# Side-chain chemistry at a minibinder interface with a Nitrobacter PH domain-containing protein

A surface that mixes hydrophobic side chains, charged groups and exposed backbone poses a problem of balance, because a binder must cover the nonpolar parts without depriving polar groups of their partners. The site considered here, on a PH domain-containing protein from Nitrobacter, presents all three across a helix and neighbouring strands. The binder is a helical protein of 92 residues.

Target sequence: MAYALFYQDQRIGAAAPTELEAWRRALHSGLITNIPVSDHRKVQVLQRGLYVKQVNGDLEHRSDRELSTEIS

Starting binder sequence: SSSEELRRLLRRLIREGPSPGSREDLVRAIEESIRREGIRSSDAVMRFVRELARSRDFQRVMRLLFREEGEPSPEFIEAFALSIASNVLEEQ

Modelled complex:
């Protein structure tokens, strides 16, 4: 299973193997808003309109096509 | 348990309203719940985050504490909890 980050139905970046990992990549990439919680601390939250969704087939299609070509 | 501590904090904030430090208190209570429950897998983190984000008390507290950042959407509330959980996992 794979998961990817989206903005308004546009996929952003590579798929990740878990939903959490897709979220973590988005957080580390700077697509965030800093929310103050104290004088010394902020929490980084994904910018509005971003979401993670399960995706299918991208890796499977590449592997299948390459294998079929070689058998011929 | 640490989950009971978080629930007590939420109820107190709803009853008494926010005070200076309430945002930080909330973050720390979430962090302690994750640490003490030993949450380490992707599935366990997502389950914790979703259960918390669906809590009526948590939603109310988020609306009380973060009104100035605009009305918190369900996505913002979930992302807030997820960010805290992700940071705790990175520390481990």
């Amino acid at each position: 299973m794979a998961y990817a980050l989206f903005y308004q139905d546009q996929r952003i970046g590579a798929a990740a193997p878990t939903e959490l990992e897709a979220w973590r990549r988005a957080l580390h990439s700077g697509l965030i808003t800093n929310i103050p919680v104290s004088d010394h601390r902020k929490v980084q939250v994904l910018q509005r309109g971003l979401y993670v969704k399960q995706v299918n087939g991208d890796l499977e299609h590449r592997s299948d096509r390459e294998l079929s070509t070689e058998i011929s | 348990s640490s989950s009971e501590e978080l629930r007590r904090l939420l109820r107190r904030l709803i009853r008494e309203g926010p005070s200076p430090g309430s945002r930080e208190d909330l973050v720390r209570a979430i962090e302690e719940s994750i640490r003490r429950e030993g949450i380490r897998s992707s599935d366990a983190v997502m389950r914790f985050v979703r259960e918390l984000a669906r809590s009526r008390d948590f939603q109310r507290v988020m609306r009380l504490l973060f009104r100035e950042e605009g009305e918190p959407s369900p996505e913002f509330i979930e992302a807030f909890a997820l960010s805290i959980a992700s940071n705790v996992l990175e520390e481990q």

All structures, and all gains, losses and neutral effects, are computed rather than measured. Each variant is made from and compared with the best design so far, called the template. Substitutions always refer to the binder.

## Binder helix 3 and the start of the target helix

With the starting design as the baseline, V45A keeps predicted affinity about level. Binder V45, in helix 3, rests against target L20, whereas the shorter alanine only grazes it. Elsewhere, binder E69 gains a contact with target I35 and binder I84 loses one with target V43. The valine contact appears either minor or easily offset, and the substitution is not retained.

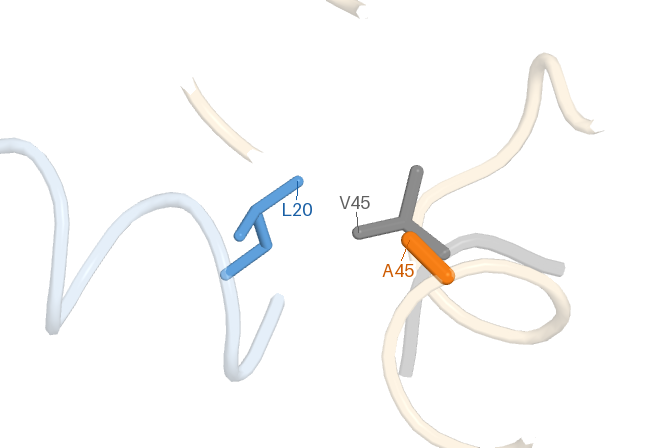
V45A beside target L20, with the old side chain in gray, the new one in orange and the target residue in blue. Throughout, dashed lines are the polar contacts of just the one model drawn; only those that persist from model to model count as bonds in the text.

For the variant S42D, the computed verdict is neutral for binding. Binder S42, also in helix 3, touches T18 in the loop preceding the target helix. Aspartate preserves that contact, adds a hydrogen bond to T18 and reaches target L20. The cost of partly removing a carboxylate from water may cancel these gains. The template keeps serine.

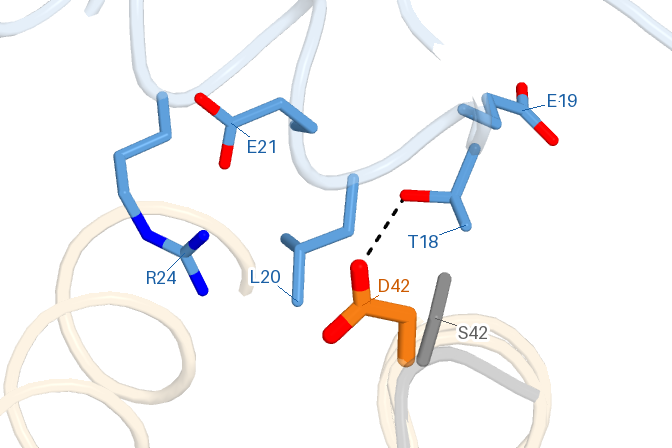
S42D with target T18, E19, L20, E21 and R24.

## Binder helices 2 and 5 along the target strands

Relative to the template, R23I+G70Q is predicted to bind worse. Binder R23, in helix 2, hydrogen-bonds to the backbone of target P36 and lies against target V37, while binder G70, in a loop, only brushes target R48. The variant cannot be placed reliably on the target, so its contacts offer no explanation and neither substitution can be singled out. Both are discarded.

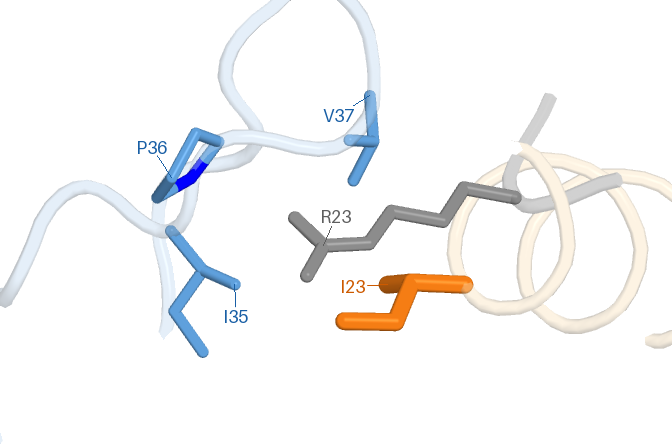
R23I with target I35, P36 and V37.

When the binder is modified by A79Q, its predicted affinity rises sharply. Alanine at this helix 5 position scarcely reaches target V45 and L46. Glutamine fits against both, contacts target W23, and hydrogen-bonds to the backbone of target L46 and L50. It plausibly fills vacant space with its methylene groups while its amide satisfies main-chain polar groups. The gain comes although binder S42, V45 and F80 lose their respective contacts with target T18, L20 and V45. This variant becomes the template.

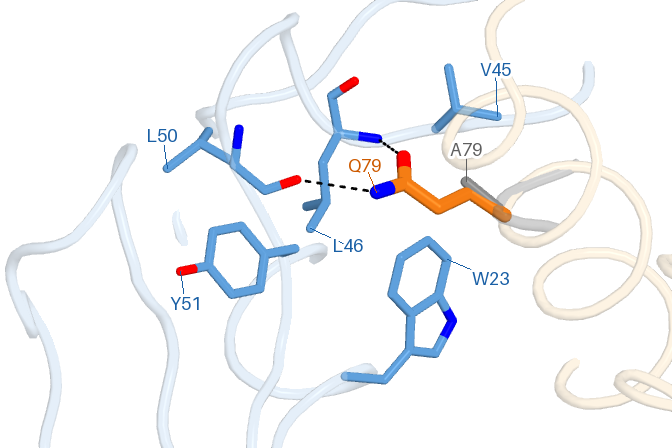
A79Q with target W23, V45, L46, L50 and Y51.

Following R23M+F76G, the modelled complex is far less stable. Methionine maintains contact with target V37 but cannot make arginine's hydrogen bond to the P36 backbone. In helix 5, glycine removes the ring that covers target I35 and V45 and has no persistent contact of its own, although binder F80 now reaches I35. Lost hydrophobic burial and glycine's low helix propensity are likely contributors, but the two substitutions are not separated. Neither is kept.

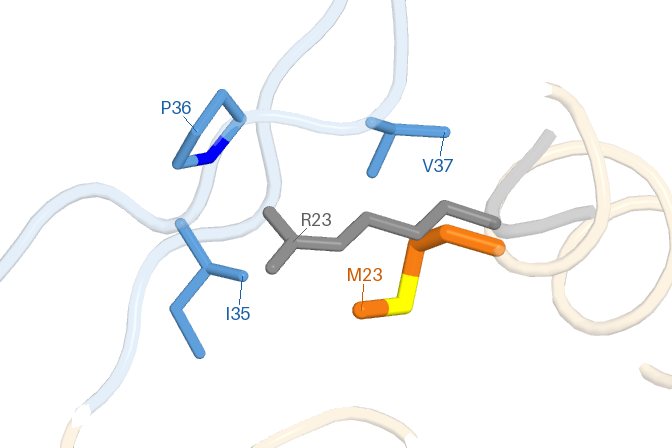
R23M with target I35, P36 and V37.

Introducing Q79M is expected to lower binding. Methionine contacts the same target side chains as glutamine, W23, V45 and L46, but the hydrogen bonds to the L46 and L50 backbone disappear. Binder S42 and V45 recover their contacts with target T18 and L20 without making up the difference. Since the two side chains are similar in size, the comparison suggests that the amide contributes something beyond filling space. Q79 stays.

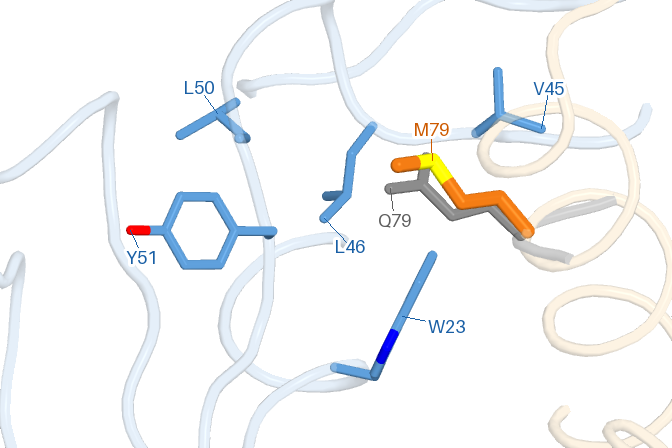
Q79M with target W23, V45, L46, L50 and Y51.

Against the template baseline, S83M greatly lowers predicted affinity. Binder S83, one turn along helix 5 from Q79, hydrogen-bonds to the backbone of target Q44. Methionine exchanges that bond for packing against target L27, V43 and Q44. The broader contact is apparently a poor trade, perhaps because it crowds a close approach between the chains or leaves a backbone group unpaired. Serine is retained.

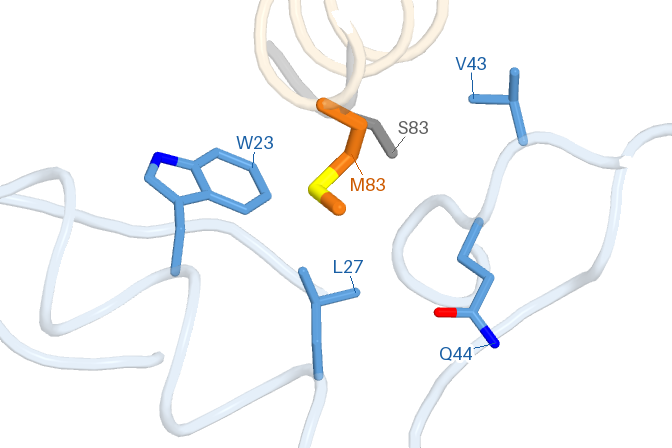
S83M with target W23, L27, V43 and Q44.

## The target helix face and the adjoining strands

For the variant S86I+L89Y, the computed verdict is stabilizing for binding. Both positions lie toward the end of helix 5. In the template, S86 only skims target L20, W23 and R24, whereas isoleucine settles against all of them and L27. Tyrosine likewise makes fuller contact with target L20 than binder L89 does. Better coverage of this largely nonpolar helix face is a reasonable explanation, though the credit belongs to the pair.

Contacts also shift at a distance. Binder E24 gains a main-chain hydrogen bond with target V37 and a hydrogen bond to target S38, and binder V27 meets target V43. Binder Q79 gives up its packing with target W23 and V45 and its bond to the L46 backbone. The new template carries A79Q+S86I+L89Y.

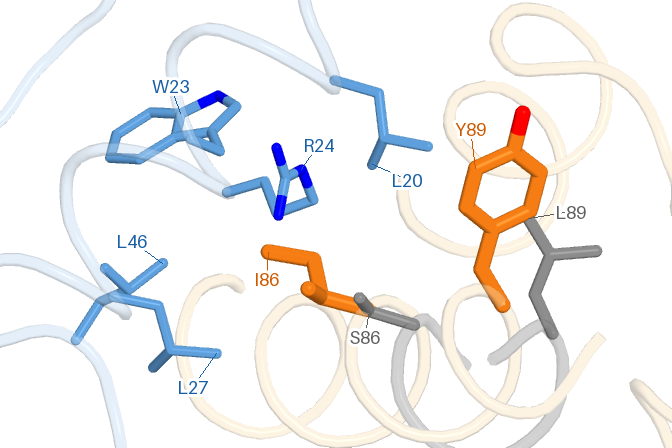
S86I+L89Y with target L20, W23, R24, L27 and L46.

Relative to this template, V27Q+E90H is predicted to bind much worse. In helix 2, glutamine replaces valine's nonpolar contact with target V43 by packing and hydrogen bonding with target R41. In helix 5, histidine still touches target R24 but forfeits glutamate's salt bridge to it, along with the hydrogen bond to target H28. Binder E24 also loses its bonds to target V37 and S38. Either the missing charge pair or the rearranged helix 2 contacts could be responsible, and both substitutions are dropped.

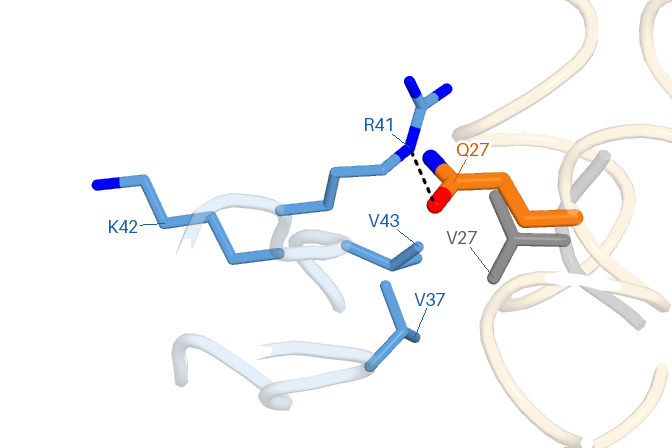
V27Q with target V37, R41, K42 and V43.

When the binder is modified by E69Q+F76Y, its computed affinity falls. Loop position 69 has no lasting target contact as either glutamate or glutamine. Binder F76 sits on target I35 and V45, but tyrosine makes only glancing contact with them, and binder E75 loses its contact with target R48. A hydroxyl may be poorly accommodated on this aliphatic patch, although an effect of removing the charge at 69 cannot be excluded. The template is unchanged.

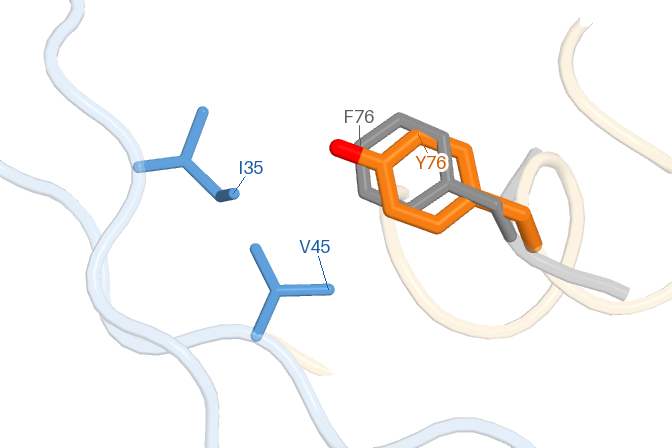
F76Y with target I35 and V45.

## The interface flanks and the target tryptophan

Following E24Q, the modelled complex is about equally stable. Binder E24, in helix 2, shares a main-chain hydrogen bond with target V37 and both touches and hydrogen-bonds to target S38. Glutamine is only loosely associated with target V37, S38 and R41. The lost bonds seem to carry little net value, as is common where water can take their place. The substitution is not adopted.

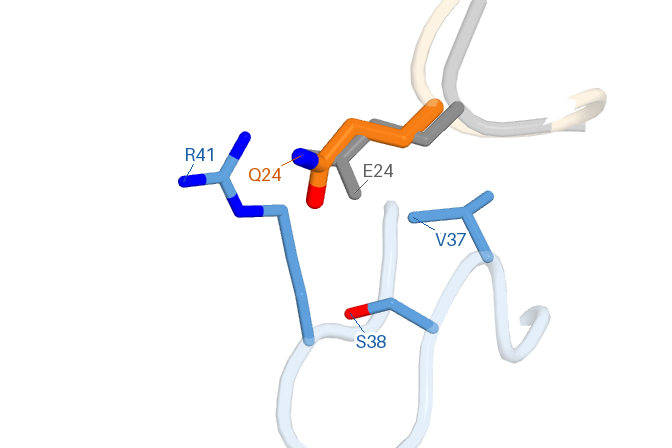
E24Q with target V37, S38 and R41.

Introducing S42D into the present template is expected to lower binding. Serine now contacts both target T18 and L20, so aspartate adds only the hydrogen bond to T18. Across the interface, binder Q79 regains its packing with target W23 and V45 and its bond to the L46 backbone, while binder E24 loses its hydrogen bonds and binder V27 leaves target V43. A substitution that is neutral in the starting design may be costly here because it gains less locally and shifts how the binder sits. S42 remains.

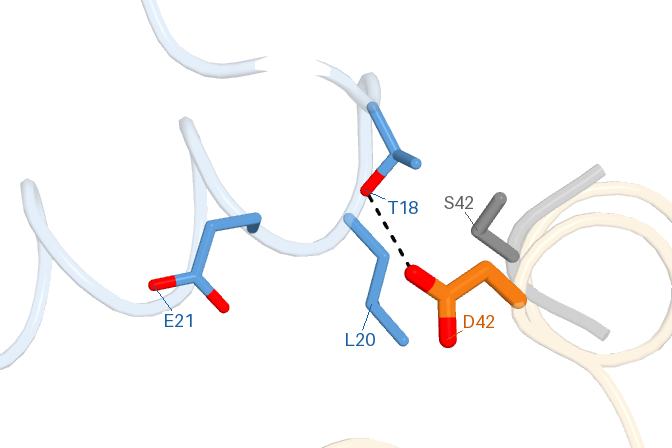
S42D with target T18, L20 and E21.

With the template as the baseline, R23K leaves predicted affinity essentially unchanged. Lysine lies against target V37 as arginine does, but lacks the hydrogen bond to the P36 backbone. That bond therefore appears dispensable, at least when a long, flexible, positively charged side chain occupies the position. The template keeps arginine.

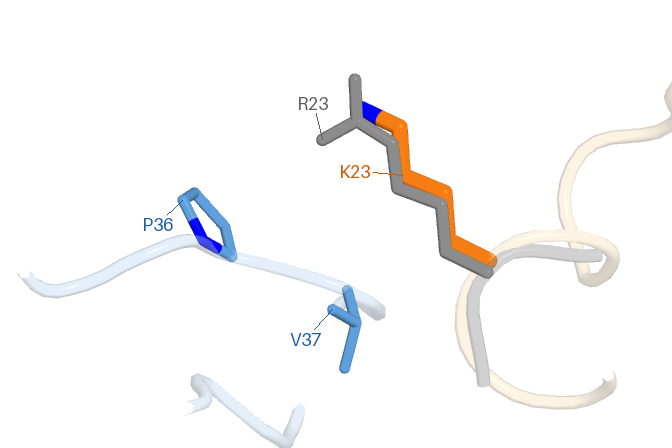
R23K with target P36 and V37.

For the variant S3E+S42D, the computed verdict is destabilizing for binding. Position 3, in binder helix 1, makes no sustained target contact before or after the substitution. Aspartate at 42 again bonds to target T18, with the same gains at binder Q79 and losses at binder E24 and V27. The resemblance to S42D alone suggests that the aspartate is enough to explain the decline, with no evident rescue by S3E. Neither is carried forward.

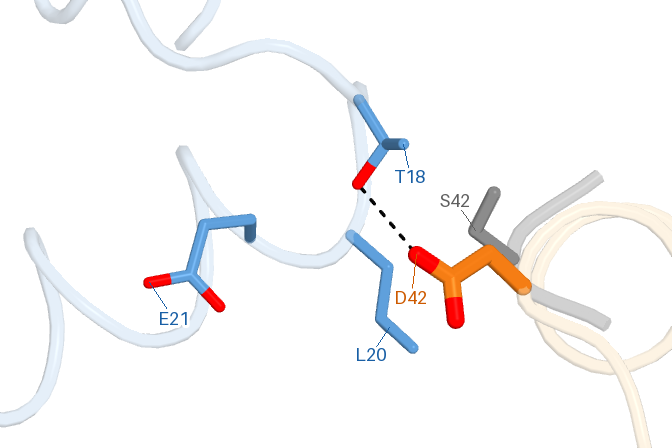
S42D, from S3E+S42D, with target T18, L20 and E21.

Relative to the template, L82V is predicted to bind far worse. Binder L82, in helix 5, spans W23 on the target helix and L46 on a target strand. The shorter valine reaches only W23, and a bond gained between binder Q79 and the target L50 backbone does not compensate. Reach seems to matter here as well as hydrophobicity, and valine's β-branching may also suit the helix less well. Leucine is kept.

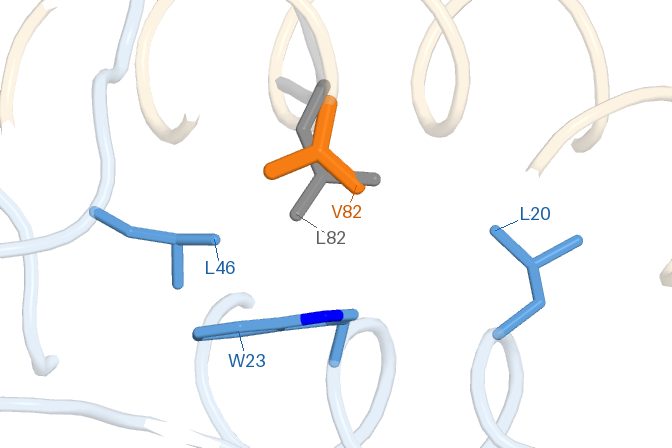
L82V with target L20, W23 and L46.

When the binder is modified by R23W, its predicted affinity falls steeply. The new tryptophan contacts target V37 but makes no bond to the P36 backbone, and binder E24 loses its main-chain bond with V37. These losses do not explain the size of the effect, since R23K and E24Q each give up one of those bonds without penalty. A bulky, rigid ring or the absence of positive charge may be the cause. The substitution is rejected.

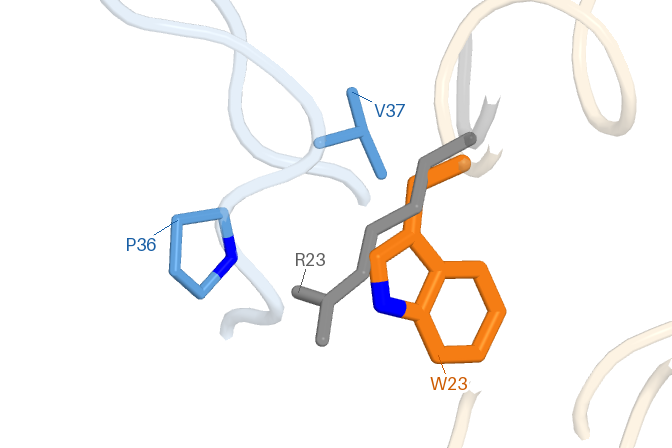
R23W with target P36 and V37.

## The interface as a whole

The best design overall is A79Q+S86I+L89Y. It is predicted to bind far better than the starting design, and its interface is modelled with confidence.

Final binder sequence: SSSEELRRLLRRLIREGPSPGSREDLVRAIEESIRREGIRSSDAVMRFVRELARSRDFQRVMRLLFREEGEPSPEFIEQFALSIAINVYEEQ

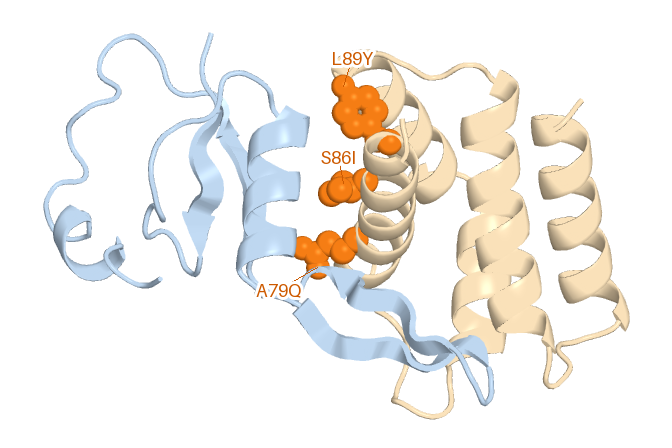
The final complex, with the target in pale blue, the binder in pale orange and the side chains that differ from the start as orange spheres.

The predictions favor an interface carried by binder helix 5, with polar side chains facing target backbone and hydrophobic ones facing nonpolar patches. Glutamine is preferred at 79 and serine at 83. Their partners vary between models, and in the final complex are the backbones of target Q47 and L46, respectively. Around them, the favored binder residues are leucine at 82 to bridge target W23 and L46, and isoleucine at 86 together with tyrosine at 89 to cover the target helix. Binder F76 on target I35 and V45, binder V27 on target V43, and binder E90 beside target R24 and H28 also appear worth preserving, although that evidence comes from paired substitutions.

On the flanks, the predictions favor arginine or lysine at binder position 23, and tolerate glutamine at 24 and, in the starting design, alanine at 45. They disfavor tryptophan at 23, methionine at 79 or 83, valine at 82, and aspartate at 42 once the helix 5 substitutions are in place.